User: The target is a RelE/ParE family toxin from a type II toxin-antitoxin system of a Gammaproteobacteria bacterium. Its site is a helical surface with both hydrophobic and acidic side chains, and the binder is a nanobody.

Target: MSVEWEPSATAELVEHVVDYAERYDPVVAYRIYDDVRERAEILDDQPRLGRPGRVRGTREFVVTGTPFILVYQVESSTVRMLRVLHGHQQWPSD

Starting nanobody: DVQLVESGGGLVQPGGSLRLSCAASESISSFPLMAWYRQGPGEQRELVAVITSSGRPSYADSVKGRFTISRDNAKNMVYLLMSNLRPEDTAVYYCNRGYNGPWGQGTQVTVSS

The two are predicted to dock like this:
Amino acid sequence: MSVEWEPSATAELVEHVVDYAERYDPVVAYRIYDDVRERAEILDDQPRLGRPGRVRGTREFVVTGTPFILVYQVESSTVRMLRVLHGHQQWPSD
Amino acid sequence: DVQLVESGGGLVQPGGSLRLSCAASESISSFPLMAWYRQGPGEQRELVAVITSSGRPSYADSVKGRFTISRDNAKNMVYLLMSNLRPEDTAVYYCNRGYNGPWGQGTQVTVSS
């Protein structure tokens, strides 16, 4: 089984990390980036670690120690990262 | 895929200076973060410095005040100016964007009296 990232999810992660780096500390931001990607790999083996998501068919995983939430979908052979949300971000934004 | 090639390492006396370079095969203006890491003998690779696309730098505590990271988007280069070098700075130094890409071969820095 593999973890795949939608381009929009990758862009969101990078955007959040850059925003954190600009407001706080680029070294910490870079460590957060690495940690989030490492945590996403764990979901390949344990796809149910996230709770059922706000959108039907998705799951949400809080990355402990960061302000980020992974929104993902479990497919037959892949775990697909759909979104990376900041903890206070509204989603879905109807 | 982007290729990153580190250079500028060498043997230097304590208190000396070196400037490391990282040449990228693609425009680095599309890389919001660039970083330098180092790995000493028998040690884990550690983050040394990070620079944002806007040019804001940050450093690990062990090198603050002695190292300066910079980037030249026009030349697709990232630099690490190392000053007041100590034997503890002996390591292979790597540049990386951290979120997408493999490690290069690195450049060896040896600080020895």

How do they meet?

Reply: All structures and outcomes here are computed predictions, so real binding may differ. Numbering is sequential along each chain, without an antibody scheme. The binder's Leu33, Ala35, Tyr37, Leu47 and Val50 gather around target Tyr30. CDR2 hydrogen-bonds to target Glu22, while CDR3 lies against target Val14 and Tyr33.

User: The first candidate combines F31I, G98D and Y99R. Phe31 has no lasting contact, Gly98's backbone bonds to target Tyr30, and Tyr99 touches target Val14 and Tyr33. What happens?

Reply: Predicted stability is about the same, so the starting design remains the current lead. Ile31 stays clear, Asp98 only grazes target Tyr30 and Tyr33, and Arg99 forms a salt bridge with target Asp34. Gains and losses may cancel.

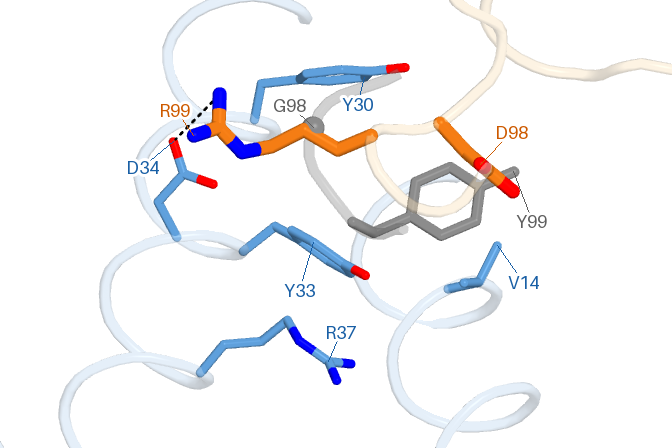
Y99R and G98D near target Val14, Tyr30, Tyr33 and Asp34, with old side chains gray, new ones orange and target residues blue. Throughout, dashed lines are the polar contacts of just the one model drawn; the text goes by what most predictions agree on, which may be fewer bonds.

User: What about R56W in CDR2? Arg56 hydrogen-bonds to the target backbone at Ala21, Glu22 and Tyr24.

Reply: It is predicted to destabilize the complex and is dropped. No reliable pose emerges, but tryptophan probably cannot replace arginine's spread of hydrogen bond donors.

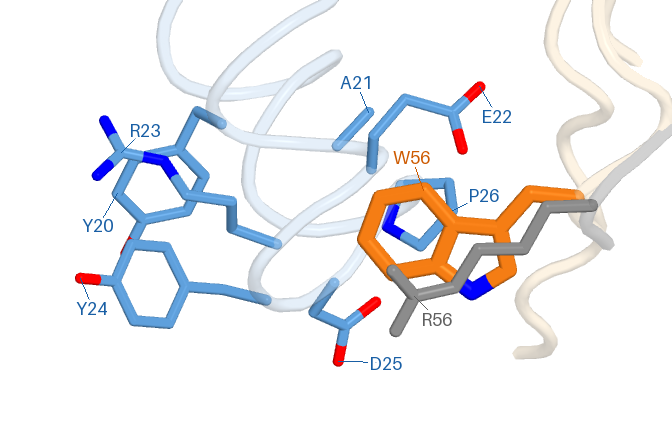
R56W laid onto the earlier pose, near target Ala21, Glu22 and Tyr24.

User: And V50F, also in CDR2? Val50 rests against target Pro26, Val27 and Tyr30.

Reply: This edit is predicted to stabilize the complex greatly, and the candidate becomes the current lead. Phe50 reaches target Val17 and Ala21 as well as Pro26 and Tyr30, likely filling a hydrophobic hollow too large for valine. The pose shifts: binder Pro32 moves from target Val18 to Thr10, binder Leu33 gains target Tyr33, and binder Thr52 leaves target Glu22.

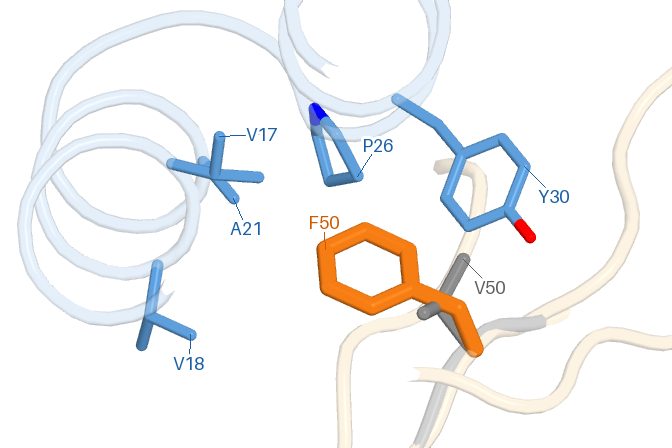
V50F among target Val17, Ala21, Pro26 and Tyr30, with the old binder laid onto the new pose.

User: How does Y99R fare alone? In this pose, CDR3's Tyr99 lies against target Asp34, Arg37 and Glu38.

Reply: It is predicted to stabilize the complex and joins the current lead. Arg99 keeps the backbone hydrogen bond to target Asp34 and adds salt bridges to Asp35 and Glu38, so positive charge seems to suit this acidic patch. Earlier, the different pose or the accompanying edits may have hidden that benefit.

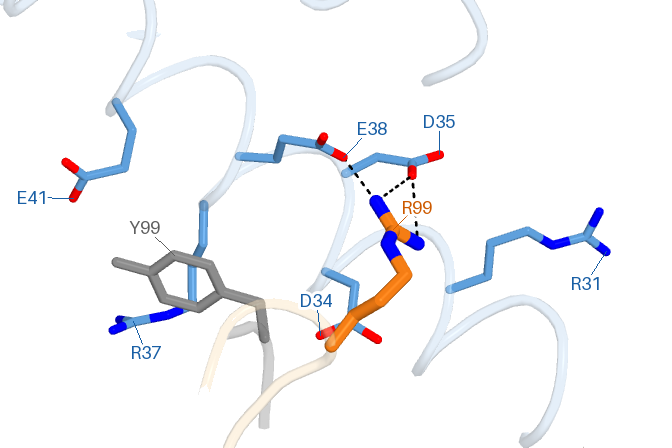
Y99R beside target Asp34, Asp35 and Glu38.

User: What does S58F do? Ser58, in CDR2, only brushes target Ala21 and Pro26.

Reply: Little change in stability is predicted, and the current lead stands. Phe58 covers target Val18, Ala21, Glu22 and Pro26, but binder Phe50 loses target Ala21 and binder Thr52 loses target Val14, which may offset the gain.

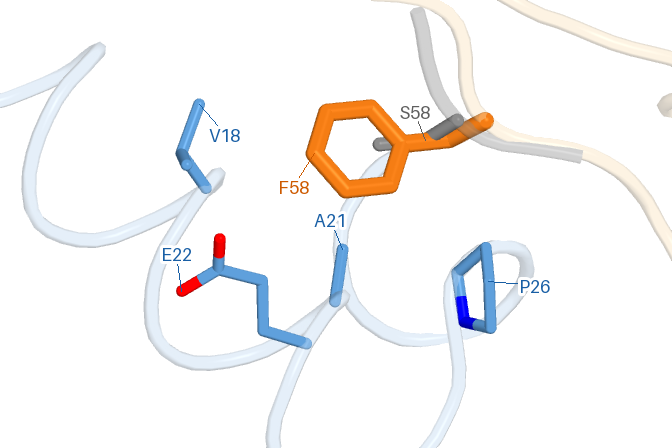
S58F near target Val18, Ala21, Glu22 and Pro26.

User: Next come A35S, R99F and N100Y. Ala35 touches target Tyr30, Arg99 pairs with target Asp35 and Glu38, and Asn100 grazes that glutamate.

Reply: Together they are predicted to destabilize the complex, so none is kept. Ser35 hydrogen-bonds to target Tyr30 and Tyr100 lies against target Asp34 and Glu38, but Phe99 cannot form salt bridges. The lost charge is a plausible cause, though this candidate does not isolate it.

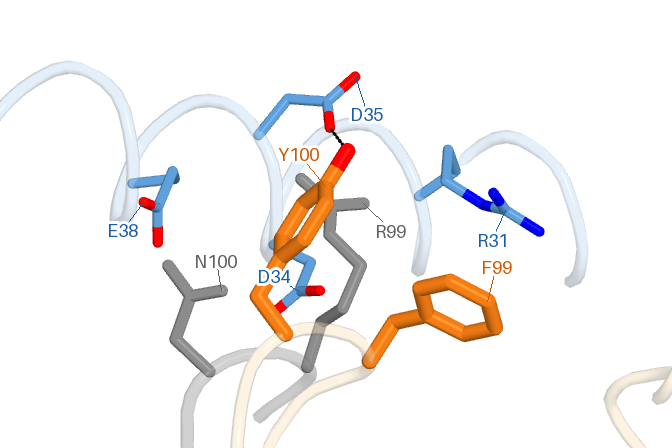
R99F and N100Y near target Asp34, Asp35 and Glu38.

User: What of S54D, G98S and G101S? Ser54 in CDR2 and Gly101 in CDR3 make no lasting contact, and Gly98 skims target Tyr30 and Asp34.

Reply: The trio is predicted to stabilize the complex, and all three enter the current lead. None gains a contact itself. Elsewhere, binder Arg97's backbone bonds to target Tyr30 and binder Arg99 bridges to target Asp34, while binder Arg56 loses target Val18 and Glu22. Replacing flexible glycines may steady CDR3, but no single edit can take the credit.

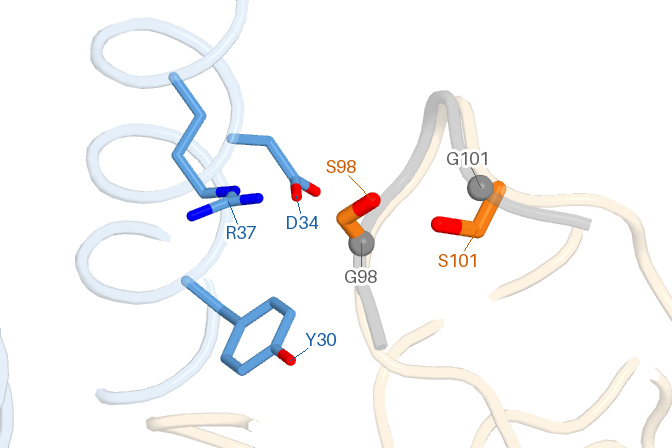
G98S and G101S with target Tyr30, Asp34 and Arg37.

User: And S29A? Ser29, in CDR1, has no steady partner on the target.

Reply: The prediction is essentially unchanged, so the edit is left out. Ala29 also stays off the interface.

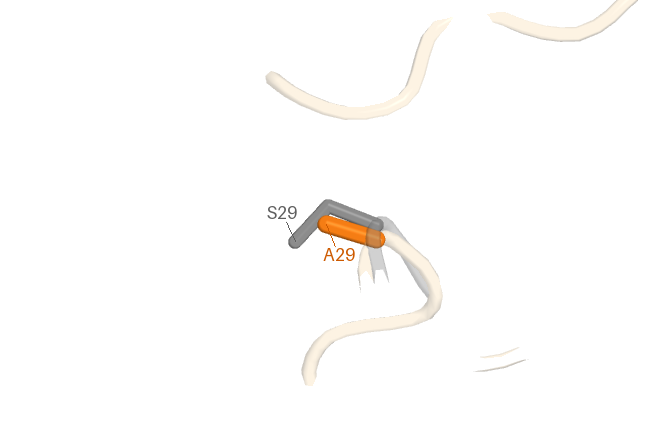
S29A, with no target residue close enough to draw.

User: How about N100K? Asn100 now touches and hydrogen-bonds to target Glu38.

Reply: Predicted stability holds level, and Asn100 stays. Lys100 touches target Glu38 without a hydrogen bond or salt bridge, so a nearby opposite charge does not guarantee pairing.

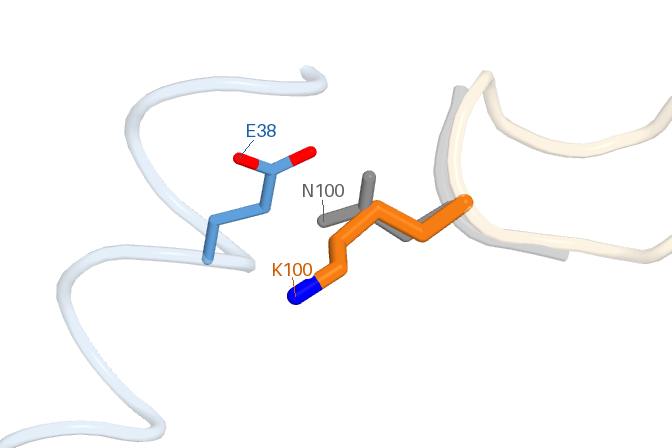
N100K beside target Glu38.

User: What happens with F50L? Phe50 contacts target Val17, Ala21, Pro26 and Tyr30.

Reply: Leucine is predicted to destabilize the complex severely, so the current lead keeps Phe50. Of those partners, Leu50 retains only Tyr30, and binder Arg99 loses its bridge to target Glu38. Hydrophobicity without the ring's reach appears insufficient.

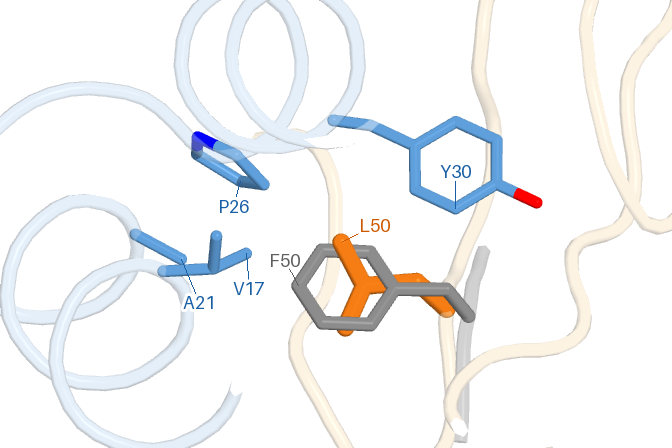
F50L among target Val17, Ala21, Pro26 and Tyr30.

User: Consider F31I, P57A and S58F. Phe31 and Pro57 lack steady contacts, while Ser58 now rests on target Pro26.

Reply: The complex is predicted to be about as stable as before, and the current lead stays. Ile31 and Ala57 remain clear. Phe58 again spreads over target Val18, Ala21, Glu22 and Pro26, with the same losses at binder Phe50 and Thr52, suggesting an even trade.

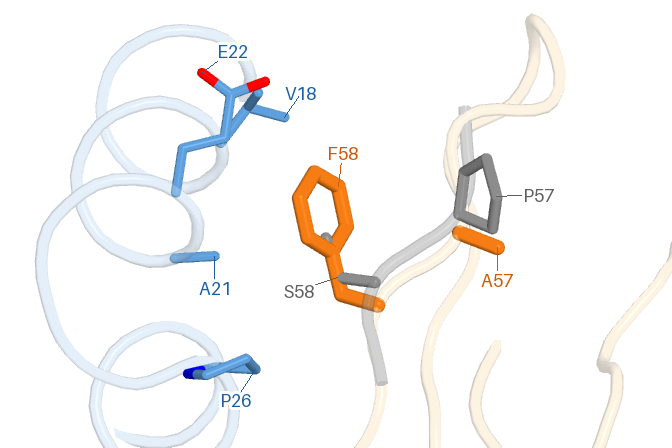
S58F and P57A near target Val18, Ala21, Glu22 and Pro26.

User: And Y59T? Tyr59, in CDR2, just brushes target Pro26.

Reply: It is neutral in the prediction and is not adopted. Thr59 brushes the same proline, so this position seems peripheral, although binder Arg99 loses its bridge to target Asp34.

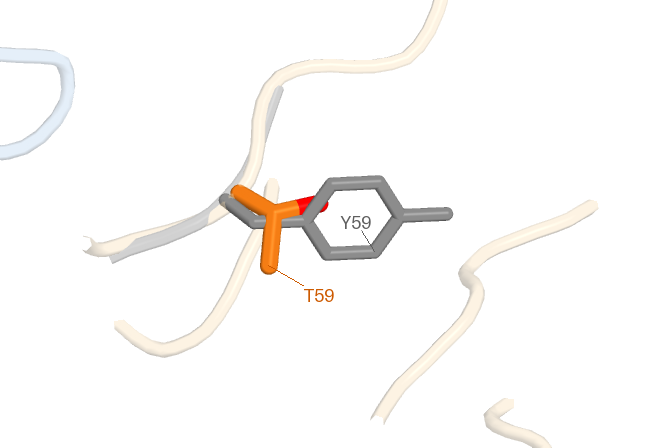
Y59T, with no target residue near enough to draw.

User: What about L33Y in CDR1? Binder Leu33 sits against target Tyr30 and Tyr33.

Reply: This candidate is predicted to destabilize the complex sharply and is discarded. Its pose is too uncertain to read contacts from. Tyrosine's hydroxyl may be hard to accommodate in these hydrophobic surroundings.

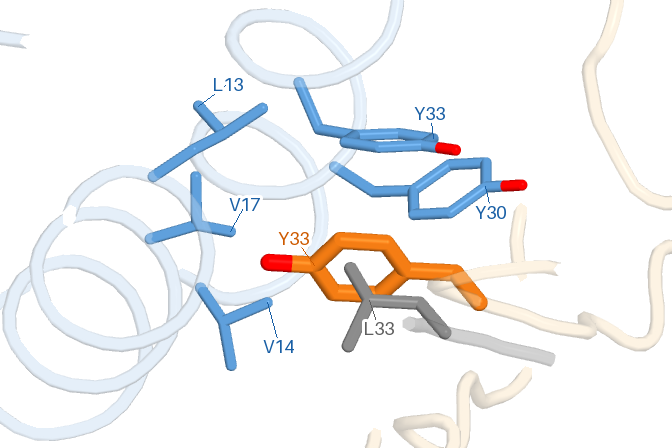
L33Y near target Val14, Val17, Tyr30 and Tyr33.

User: Another candidate has S30N, P57A and S58F. Of the old residues, only Ser58 has a steady contact, with target Pro26.

Reply: No appreciable change is predicted, and none is carried forward. Asn30 and Ala57 find no partner, while Phe58 covers the same patch as before. Target Val14 exchanges binder Thr52 for Pro32, apparently without net benefit.

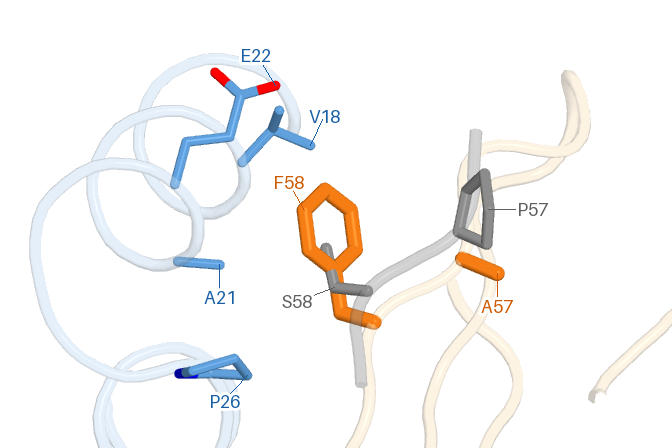
S58F and P57A beside target Val18, Ala21, Glu22 and Pro26.

User: How does F50W fare, replacing the ring that touches target Val17, Ala21, Pro26 and Tyr30?

Reply: Predicted stability is comparable, so Phe50 remains. Trp50 contacts target Val17, Val18, Ala21 and Tyr30 and hydrogen-bonds to the backbone of Pro26. Either aromatic side chain seems able to span the hollow.

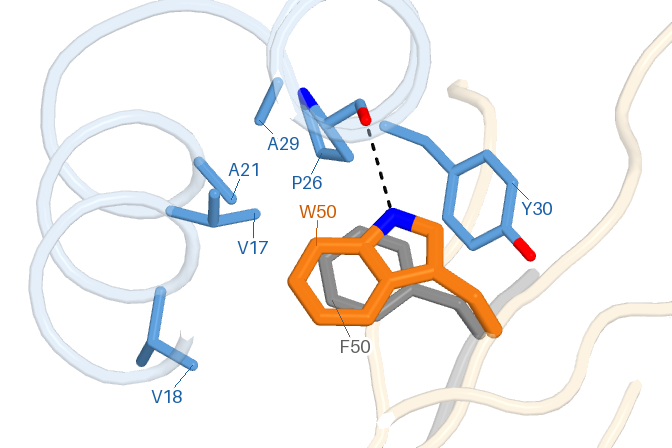
F50W among target Val17, Val18, Ala21, Pro26 and Tyr30.

User: And F50V, starting from those same Phe50 contacts?

Reply: Restoring valine is predicted to destabilize the complex greatly, and the current lead is retained. Val50 reaches only target Tyr30, and binder Thr52 loses target Val14. The other adopted edits apparently cannot compensate for the missing ring.

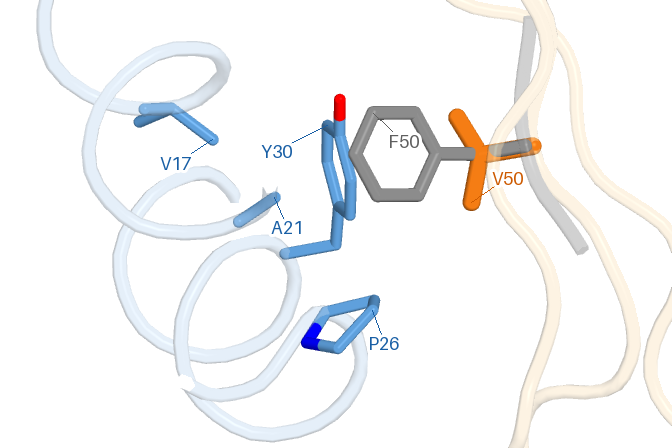
F50V near target Val17, Ala21, Pro26 and Tyr30.

User: What does A35S do alone? Ala35, in CDR1, lies against target Tyr30.

Reply: It leaves predicted stability about level and is not kept. Ser35 adds a hydrogen bond to that tyrosine, while binder Arg99 loses its bridge to target Asp34. This points to R99F or N100Y as the likelier trouble in the earlier combination.

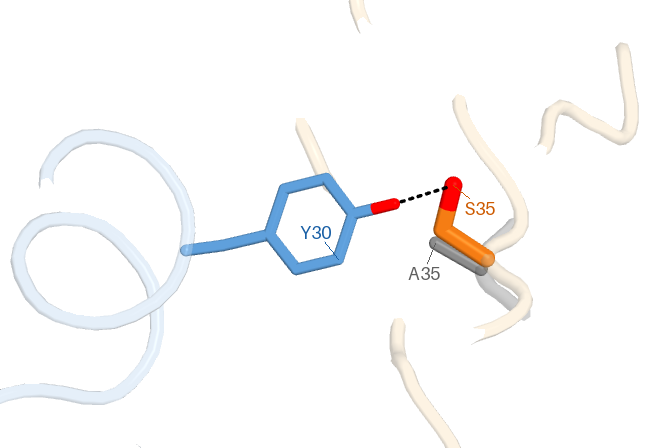
A35S beside target Tyr30.

User: And L33F, where the binder's leucine touches target Tyr30 and Tyr33?

Reply: It is predicted neither to stabilize nor to destabilize the complex, so Leu33 stays. Phe33 keeps both tyrosines and adds target Val14 and Val17, while binder Asn100 loses its hydrogen bond to target Glu38. A ring fits, supporting the idea that tyrosine's hydroxyl is the problem here.

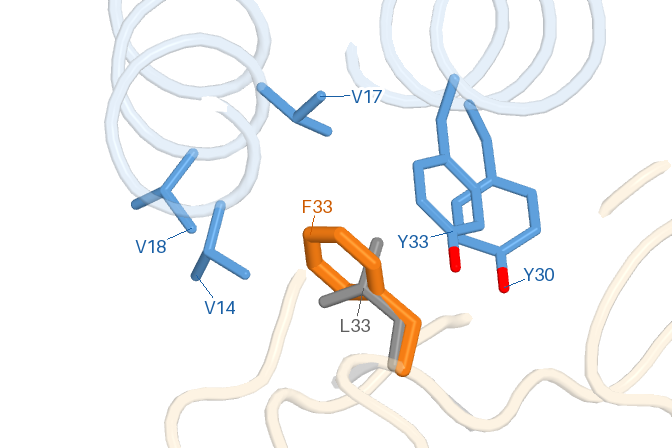
L33F among target Val14, Val17, Tyr30 and Tyr33.

User: Which design is best overall?

Reply: It is the current lead, carrying V50F, S54D, G98S, Y99R and G101S. Together these are predicted to stabilize the complex greatly relative to the start, with a confidently modelled interface.

Final nanobody: DVQLVESGGGLVQPGGSLRLSCAASESISSFPLMAWYRQGPGEQRELVAFITSDGRPSYADSVKGRFTISRDNAKNMVYLLMSNLRPEDTAVYYCNRSRNSPWGQGTQVTVSS

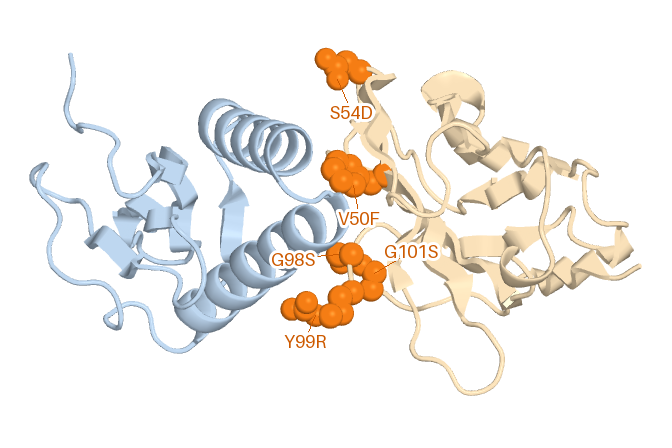
The whole final complex, with the target pale blue, the binder pale orange and side chains that differ from the start as orange spheres.

User: What does this target want from a binder?

Reply: The predictions favor a hydrophobic cradle for target Tyr30, built from binder positions 33, 35, 37, 47 and 50. Position 50 needs phenylalanine or tryptophan to reach target Val17 and Ala21. Position 33 accepts leucine or phenylalanine, and 35 accepts alanine or serine. Framework Tyr37 and Leu47 have no tested alternatives.

Beside that core, they favor binder Arg99 against target Asp34, Asp35 and Glu38, with binder Asp54, Ser98 and Ser101 helping as a set. Extra bulk at 58 or positive charge at 100 brings no predicted gain. They disfavor smaller aliphatic residues at 50, tyrosine at 33, tryptophan at 56 in the starting pose, and probably any loss of the positive charge at 99.